Side-chain changes in an antibody Fv against a bacterial antibiotic biosynthesis monooxygenase

The site on this bacterial antibiotic biosynthesis monooxygenase posed a problem of mixed chemistry. Its largely helical surface set arginines and glutamates among leucines, prolines and histidines, so a binder had to cover nonpolar patches while leaving the neighbouring charges either paired or wet. All structures and binding outcomes described here were computed, and none was confirmed by measurement.

Target sequence: MVIVVFGTKMRADADLEDYARHSQRMRELVQQIPGFISIKGFVGEDGEEISIARFDSESAVKAWRSHPEHLLTQRRAREIFYASYWVQVCHTVRDYEWGLDTGRVNRFAASRDSG

Starting Fv: VH: EVQLVQSGPELKKPGASVKVSCKASGYDISISSMNWVRQAPGQGLEWMGWILALIGEITYADDFKGRFVFSLDTSVSTAYLQISSLKAEDTAVYYCERVFPGGNWGQGTLVTVSS VL: DIQVTQSPSSLSASVGDRVTITCITSTDEDIWLNWYQQKPGKVPKLLISGATNLQPGVPSRFSGSGSGTDFTLTISSLQPEDVATYYCLQLHSQPFTFGQGTKVEIK

The two are predicted to dock like this:
């Protein structure tokens, strides 16, 4: 699994309602990428926005990175929304969850070849 | 169900204008992208340009700058292609295509320009 | 501008043959490339999006691949209903460009 962590700080004059429209469209488009798993956004106490997108492969991330509307929307965002941003592209080394009713459950079987 | 229904065939004289319509149903044209594609008789497909409605940008390929104008009327979910100062070489079938997701084409509009 | 060279311009093959159509781009970037089928007298139909993504309802004998500048549409076993002209479209850098087309016929 490949994880893309994307952090942004907005310009002081950014139109946040318009940004939300752009973000919503990007969330719709990324669903069309074969191998896309999930995306979740967070807003920090200092106003920094972070998104975590999960893909099953580097090929899926590459397809999303090359998507024409994504590229043009990123260009537009650099022009009118972002003061700064950063990106980390990571491989998953461990993936499990714990629930009150389920206990510990391994969530990602793709790395089981290490057996 | 996504559908793109184009206006009927047009027979025009050189120097006239034509306005081709493309009525969309089943999705929101105000946030989606739309290609316009030309196919002259016996020829291949030619990308004319597109409307990237989300960011409010229209791009024309070089051969289509000037006499060709794309527009949207979101109140009736309809895209338009207007061609002014028609020339014989404008004789072609004109298609609209929804892009991302791709694969929804209008049925095509034959524009014939003859004296 | 990105140049796209599609080959061959036409081909004739027997039913059951493996058919390969190639689009070569002028830049070694991450290219979003679609493949379209146009049967005689019909509107184009999207077969493959983003080089490899087979569209719903398209037979599994169609596949797409791409590496660097080379993109390939493959028909693993040609059928009579596959008689059509095939086009690629690069959707990476504006202006977007269609390949010249490949006319596929049955011997």
């Amino acid at each position: 699994m490949v994880i893309v962590v994307f952090g942004t700080k907005m310009r002081a004059d950014a139109d946040l309602e318009d940004y939300a429209r752009h973000s919503q469209r990007m969330r719709e488009l990324v669903q069309q990428i074969p191998g896309f798993i999930s995306i979740k956004g967070f807003v920090g106490e200092d106003g920094e926005e972070i998104s975590i997108a999960r893909f099953d492969s580097e090929s899926a991330v590459k397809a999303w990175r090359s998507h024409p509307e994504h590229l043009l929307t990123q260009r537009r965002a650099r022009e009118i929304f972002y003061a700064s941003y950063w990106v980390q592209v990571c491989h998953t080394v461990r993936d499990y969850e714990w629930g009150l009713d389920t206990g510990r459950v391994n969530r990602f079987a793709a790395s089981r070849d290490s057996g | 169900e996504v559908q793109l229904v184009q206006s009927g065939p047009e027979l025009k004289k050189p120097g006239a204008s034509v306005k081709v319509s493309c009525k969309a149903s089943g999705y929101d044209i105000s946030i989606s992208s739309m290609n316009w594609v030309r196919q002259a008789p016996g020829q291949g497909l030619e990308w004319m340009g597109w409307i990237l409605a989300l960011i409010g940008e229209i791009t024309y390929a070089d051969d289509f700058k000037g006499r060709f104008v794309f527009s949207l009327d979101t109140s009736v979910s309809t895209a338009y292609l207007q061609i002014s100062s028609l020339k014989a070489e404008d004789t072609a079938v004109y298609y609209c295509e929804r892009v991302f997701p791709g694969g929804n084409w209008g049925q095509g509009t034959l524009v014939t320009v003859s004296s | 501008d990105i140049q796209v060279t599609q080959s061959p311009s036409s081909l004739s093959a027997s039913v059951g043959d493996r058919v390969t159509i190639t689009c070569i781009t002028s830049t070694d970037e991450d290219i979003w490339l679609n493949w379209y089928q146009q049967k005689p007298g019909k509107v184009p139909k999207l077969l493959i999006s983003g080089a490899t993504n087979l569209q719903p309802g398209v037979p599994s004998r169609f596949s797409g691949s791409g590496s660097g500048t080379d993109f390939t549409l493959t028909i693993s076993s040609l059928q009579p209903e596959d008689v059509a002209t095939y086009y690629c479209l690069q959707l990476h850098s504006q202006p977007f460009t269609f390949g010249q087309g490949t006319k596929v016929e049955i011997k």

Binder residues carry H: for the heavy chain or L: for the light chain, and unprefixed residues belong to the target. Numbering is sequential along each chain and follows no antibody scheme. The parent is the best design at the time a mutant was made.

In the starting model, H:Phe100 lay across His67, Pro68 and Glu69, and L:Trp32 covered Ile33, His67 and Pro68. The backbones of H:Ile31 and H:Phe100 hydrogen-bonded to Arg25, and H:Ser33 to Glu69. H:Trp50 and H:Leu52 rested against Glu69 and Leu72, while salt bridges joined H:Glu57 to Arg75 and L:Asp30 to Arg65.

Judged against the starting design, the H:Leu54Pro/L:Leu91Ile mutant had a far looser predicted hold on the target. In the parent, H:Leu54 of CDR-H2 lay against Arg21, His22 and Arg25, while L:Leu91 of CDR-L3 only grazed Pro68. The mutant could not be placed reliably on the target, so its contacts were unknown. Proline removes reach and restricts the backbone, but this pair of changes did not reveal its separate effect.

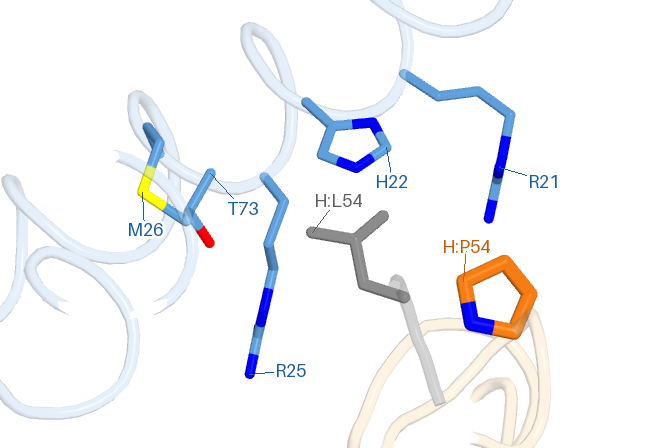
H:Leu54Pro is overlaid on the parent's pose, with the old side chain gray, the new one orange, and target residues Arg21, His22, Arg25, Met26 and Thr73 blue. Only one of the repeated predictions is pictured each time, with dashes for its possible hydrogen bonds; the text follows the consensus of the predictions, so the two can differ.

Relative to the same parent, L:Leu91Ile alone was predicted to strongly disfavor complex formation. Again no trustworthy pose emerged, so this change was enough to produce a large loss without the proline. The original leucine's faint contact with Pro68 did not explain so large an effect. Isoleucine branches next to the backbone and may have disturbed the packing that supports the binding loops.

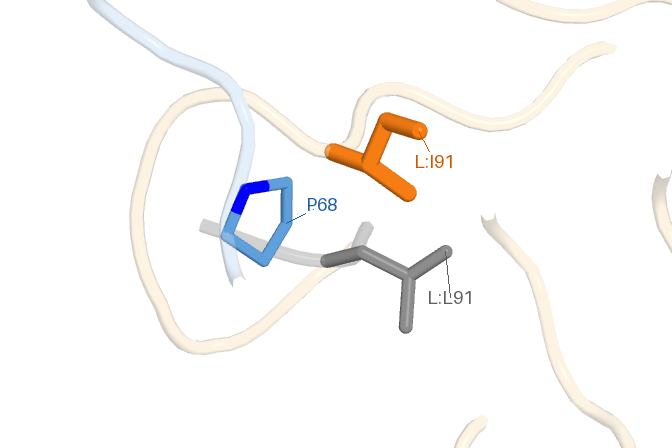
L:Leu91Ile is shown beside target Pro68.

The L:Leu91Met mutant, set against the parent, was a stronger binder in the prediction and became the new parent. Methionine brushed Ser66 as well as Pro68, though both contacts were marginal. Its flexible, unbranched chain plausibly fitted this space more easily than either leucine or isoleucine.

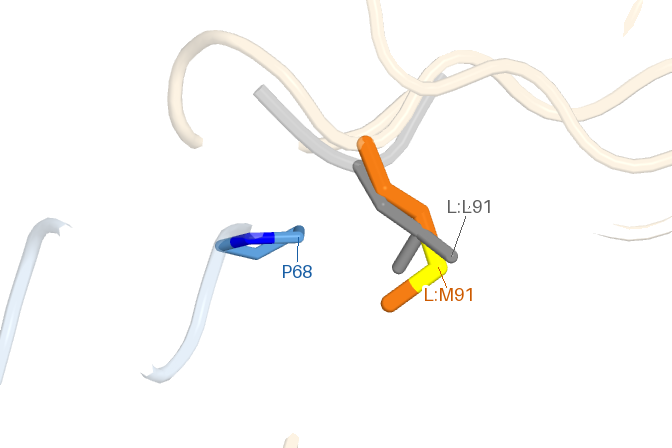
L:Leu91Met is shown beside target Pro68.

Mutant H:Gly103Ser/L:Gln94Phe gave a gain in computed affinity, and both changes were carried forward. H:103 in CDR-H3 made no persistent contact with the target as glycine or as serine. In CDR-L3, glutamine and phenylalanine at L:94 both leaned on Leu72. A phenyl ring is a natural partner for leucine, but serine could also have helped indirectly by stiffening its loop, so neither change could be given the credit.

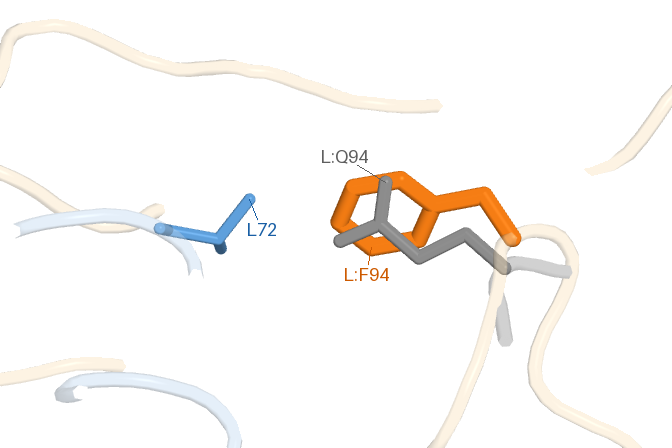
L:Gln94Phe is drawn with target Leu72.

For L:Trp32Ser, the modelled result was a large loss of binding relative to the parent. The CDR-L1 tryptophan had spanned Ile33, His67 and Pro68, bridging separate stretches of the target chain. With serine there, no dependable bound arrangement was found. A small hydroxyl side chain presumably could not replace the broad surface of the indole.

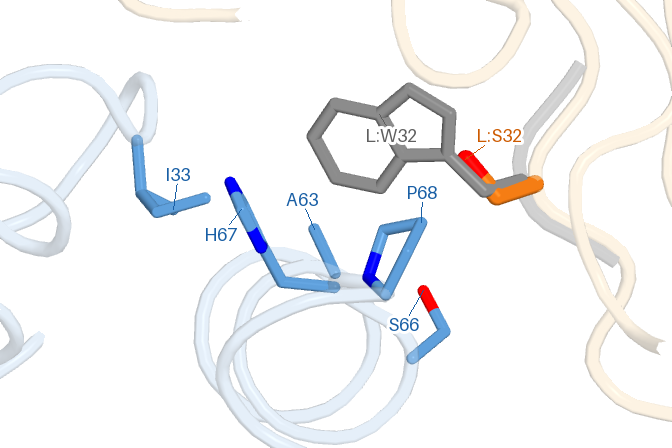
L:Trp32Ser is overlaid on the parent's pose among target Ile33, Ala63, Ser66, His67 and Pro68.

The predicted hold of H:Ser33Asn/H:Pro101Phe on the target was much looser than the parent's. Asparagine at H:33 in CDR-H1 still hydrogen-bonded to Glu69 but lacked serine's close fit against it. In CDR-H3, proline had touched Gln32, whereas phenylalanine also reached Arg25, Glu28 and Leu29. Meanwhile the backbone of neighbouring H:Phe100 lost its hydrogen bond to Arg25. The extra surface may have come at the cost of that bond, although the effects of the changes were not separated.

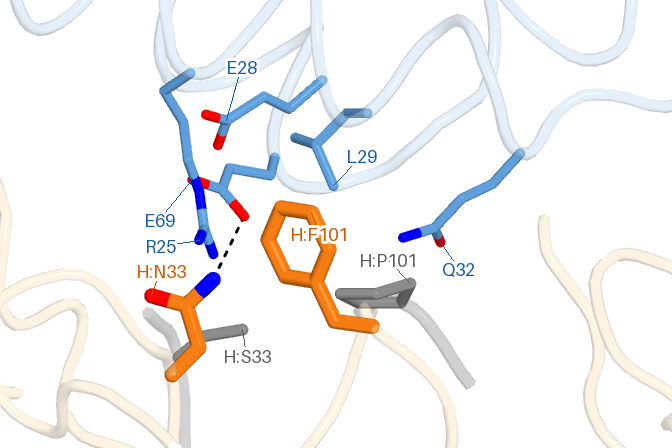
H:Ser33Asn/H:Pro101Phe is shown with target Arg25, Glu28, Leu29, Gln32 and Glu69.

Relative to the parent, H:Phe100Ser/L:Asn53Leu was computed to disfavor complex formation by a wide margin. Serine at H:100 in CDR-H3 kept the backbone bond to Arg25 and added a hydrogen bond to His67, but the ring's cover over His67, Pro68 and Glu69 was gone. H:Ser33 also lost its bond to Glu69. L:53 in CDR-L2 met Pro34 with either side chain. New contacts of H:Trp50 with Pro68, H:Ile55 with Arg76 and L:Trp32 with Ala63 did not compensate. Removal of the ring seemed the likelier cause, though it was not tested alone.

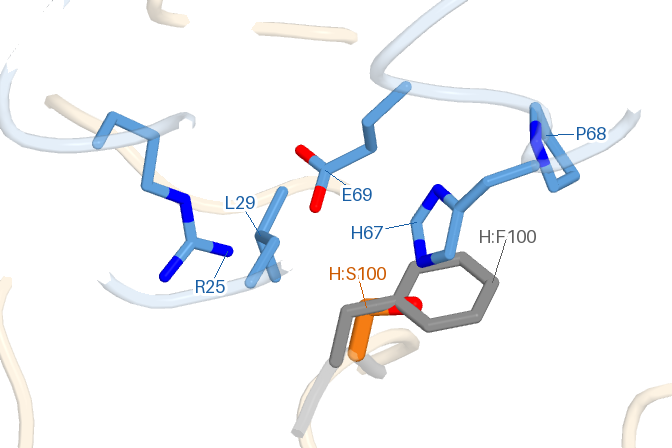
H:Phe100Ser is drawn among target Arg25, Leu29, His67, Pro68 and Glu69.

Set against the parent, H:Leu52Phe was a stronger predicted binder, and it took over as parent. In the outgoing parent, this CDR-H2 leucine had contacted only Glu69. Phenylalanine reached both Glu69 and Leu72, and nearby H:Ile55 gained contact with Arg76. The larger, flat side chain probably gave more continuous cover to Leu72 and the methylene groups of Glu69.

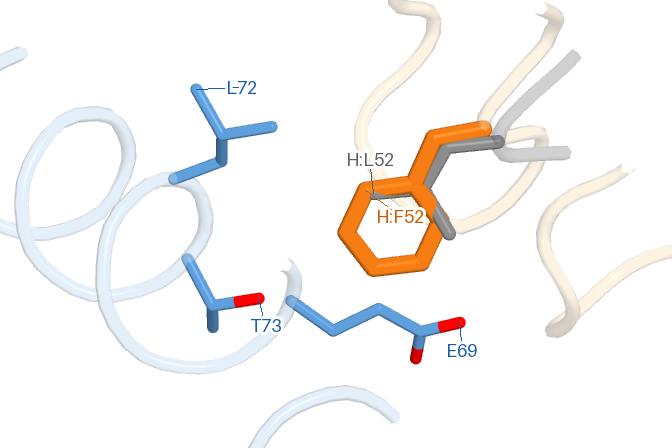
H:Leu52Phe is shown with target Glu69, Leu72 and Thr73.

Mutant H:Pro101Trp showed a loss in predicted affinity. Like phenylalanine before it, tryptophan extended the contact at this position from Gln32 to Arg25, Glu28 and Leu29, and H:Ile31 now also pressed against Arg25. Once more the H:Phe100 backbone bond to Arg25 disappeared, this time with no second change involved. This suggested that proline held CDR-H3 in a shape suited to that bond, and that the shape was worth more than added aromatic surface.

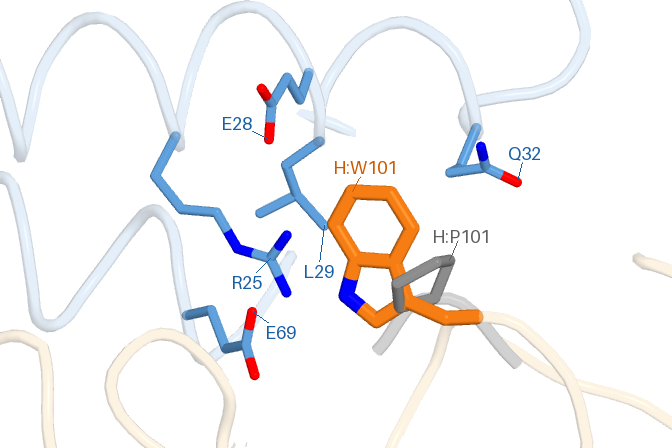
H:Pro101Trp is drawn with target Arg25, Glu28, Leu29, Gln32 and Glu69.

When binding was modelled for H:Ser32Tyr/H:Ser33Asp, the result was a large loss relative to the parent. In CDR-H1, H:Ser32 had only skimmed Arg25 and Glu69, and tyrosine settled against Arg25. H:Ser33 had held Glu69 through backbone and side-chain hydrogen bonds, whereas aspartate put a negative charge next to that carboxylate. H:Ile31 lost its backbone bond to Arg25, H:Phe100 lost contact with Glu69, and H:Ile55 traded Leu72 for His22. Charge repulsion was a reasonable explanation, although the bulk of tyrosine may have contributed.

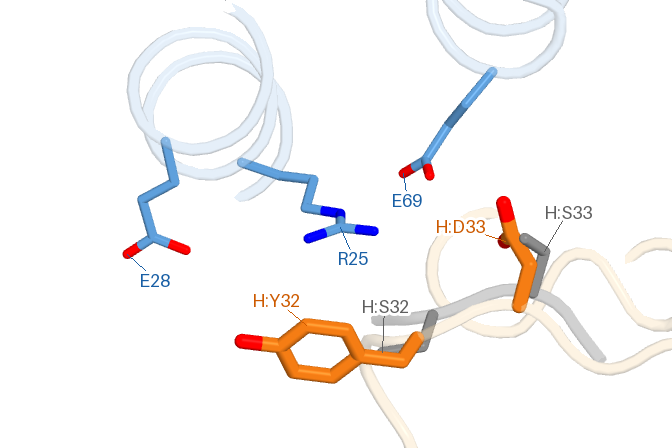
H:Ser32Tyr/H:Ser33Asp is shown near target Arg25, Glu28 and Glu69.

Judged against the parent, the computed hold of H:Phe52Tyr was neither firmer nor looser, and phenylalanine was retained. Tyrosine preserved the ring contacts with Glu69 and Leu72 and added hydrogen bonds to Glu69 and Thr73. Polar groups must give up water to pair in an interface, so the new bonds may only have repaid that cost.

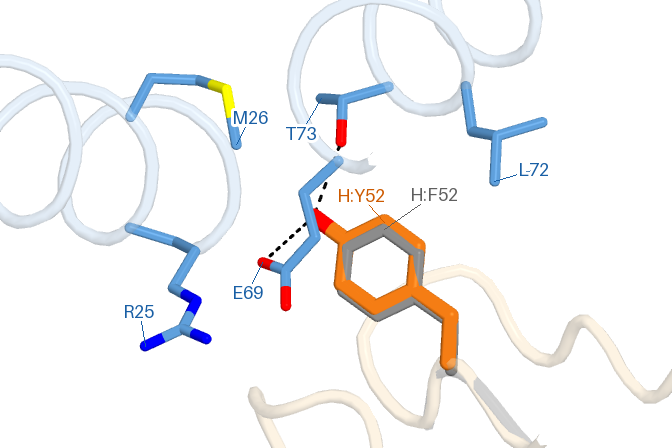
H:Phe52Tyr is drawn among target Arg25, Met26, Glu69, Leu72 and Thr73.

H:Leu54Val was predicted to disfavor complex formation relative to the parent. Valine still touched Arg25 and made a backbone hydrogen bond to Arg21, but it gave up leucine's packing against Arg21 and His22. H:Ile55 picked up His22, while H:Ser33 lost its backbone bond and close fit to Glu69. The shorter side chain apparently could not fill the same space, and the resulting adjustment may have spread to CDR-H1.

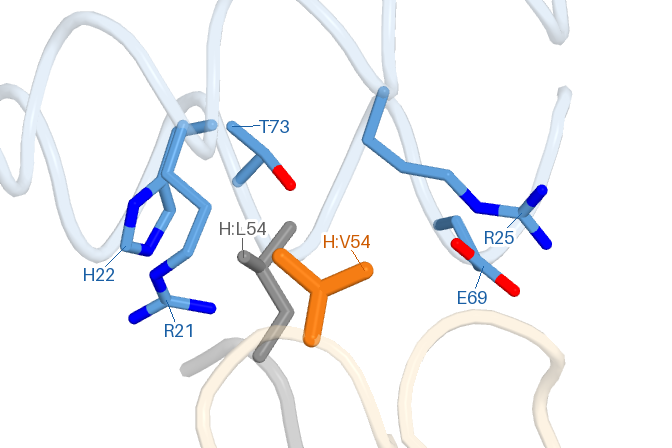
H:Leu54Val is shown with target Arg21, His22, Arg25, Glu69 and Thr73.

The L:Phe94Met mutant was modelled as a binder roughly equivalent to the parent and was not adopted. Phenylalanine had rested on Leu72, which methionine scarcely reached. That tolerance suggested that an aromatic ring at L:94 was not essential.

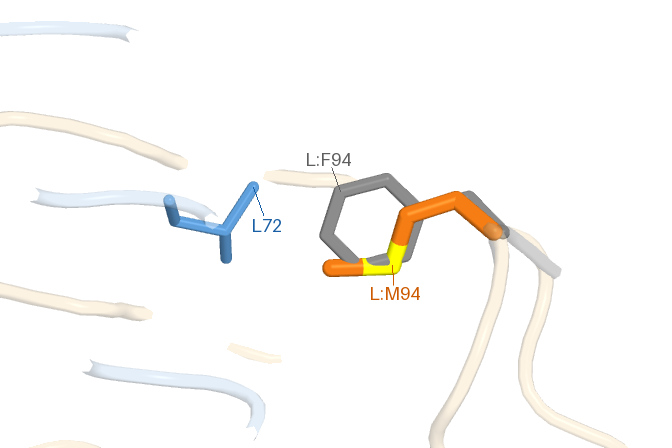
L:Phe94Met is drawn beside target Leu72.

Mutant L:Asp30Asn brought essentially no change in predicted affinity, and aspartate stayed. In the parent this CDR-L1 residue lay against Lys62 and formed salt bridges with Lys62 and Arg65. Asparagine lost the ion pairs but hydrogen-bonded to the Lys62 backbone and contacted Lys62 and Ser66. Either the new interactions made up the difference, or the salt bridges had contributed little, as is common where water competes for the charges.

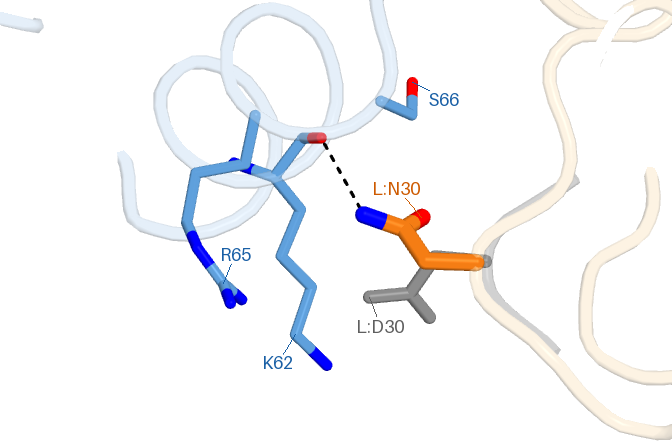
L:Asp30Asn is shown with target Lys62, Arg65 and Ser66.

For H:Phe52Leu/H:Ile55Val, the computed result was a loss of binding relative to the parent. Leucine at H:52 kept Glu69 but no longer reached Leu72, and valine at H:55 kept Leu72 but let go of Arg76. H:Trp50 gained contact with Glu69 and the H:Leu54 backbone bonded to His22, without offsetting the loss. The outcome agreed with the earlier benefit of phenylalanine in CDR-H2 and left the separate effect of valine unknown.

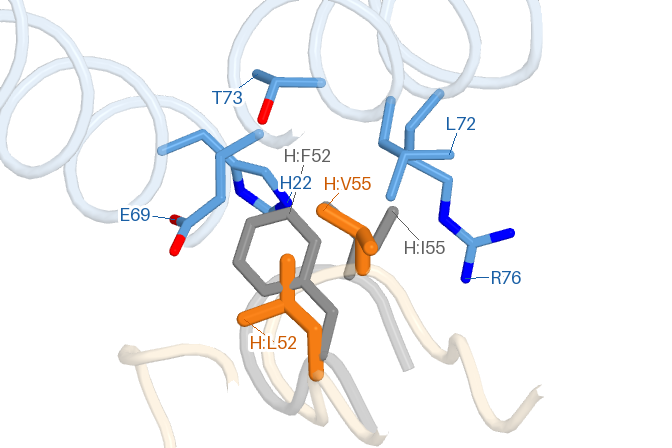
H:Phe52Leu/H:Ile55Val is drawn among target His22, Glu69, Leu72, Thr73 and Arg76.

Judged against the parent, H:Phe52His had a looser predicted hold on the target. Histidine touched Glu69 and hydrogen-bonded to it, but did not reach Leu72. Elsewhere H:Ser32 gained a hydrogen bond to Arg25, and H:Trp50 met Glu69. Across the side chains compared at H:52, a six-membered ring spanning Glu69 and Leu72 seemed to matter more than hydrogen bonding.

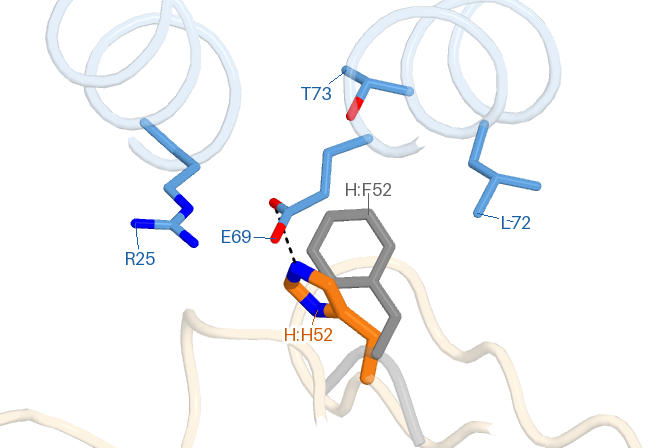
H:Phe52His is shown with target Arg25, Glu69, Leu72 and Thr73.

The best design overall was H:Leu52Phe/H:Gly103Ser/L:Leu91Met/L:Gln94Phe. It was predicted to bind far better than the starting Fv, and its interface was modelled with confidence.

Final Fv: VH: EVQLVQSGPELKKPGASVKVSCKASGYDISISSMNWVRQAPGQGLEWMGWIFALIGEITYADDFKGRFVFSLDTSVSTAYLQISSLKAEDTAVYYCERVFPGSNWGQGTLVTVSS VL: DIQVTQSPSSLSASVGDRVTITCITSTDEDIWLNWYQQKPGKVPKLLISGATNLQPGVPSRFSGSGSGTDFTLTISSLQPEDVATYYCLQMHSFPFTFGQGTKVEIK

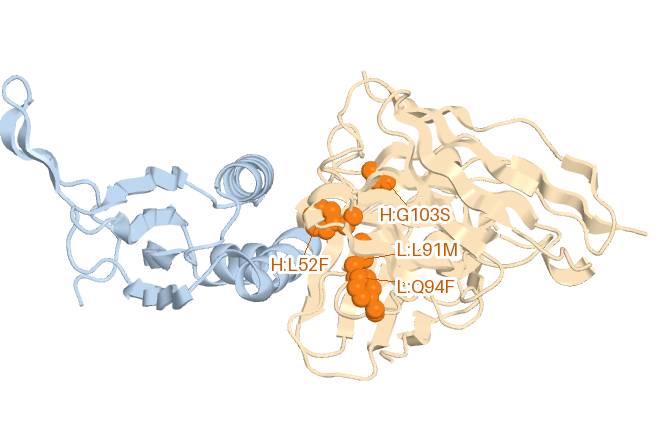
The whole final complex is shown with the target pale blue, the binder pale orange, and the side chains that differ from the start as orange spheres.

The predictions favored aromatic cover over the target stretch from His67 to Leu72. This meant tryptophan at L:32 for Ile33, His67 and Pro68, phenylalanine or tyrosine at H:52 for Glu69 and Leu72, and probably phenylalanine at H:100. Near Arg25 they favored the reach of leucine at H:54, along with proline at H:101 beside the backbone bond from H:100. Glu69 appeared best served by a small, neutral hydrogen-bond donor at H:33, though that position was changed only in pairs. Methionine was preferred at L:91 despite its slight contact, while L:30 accepted aspartate or asparagine and L:94 phenylalanine or methionine.

The predictions argued against isoleucine at L:91, serine at L:32, leucine or histidine at H:52, valine at H:54, bulky aromatics at H:101 and, less certainly, a negative charge facing Glu69. Added contacts and hydrogen bonds brought no predicted gain when they came at the expense of the ring packing or the backbone bonds to Arg25.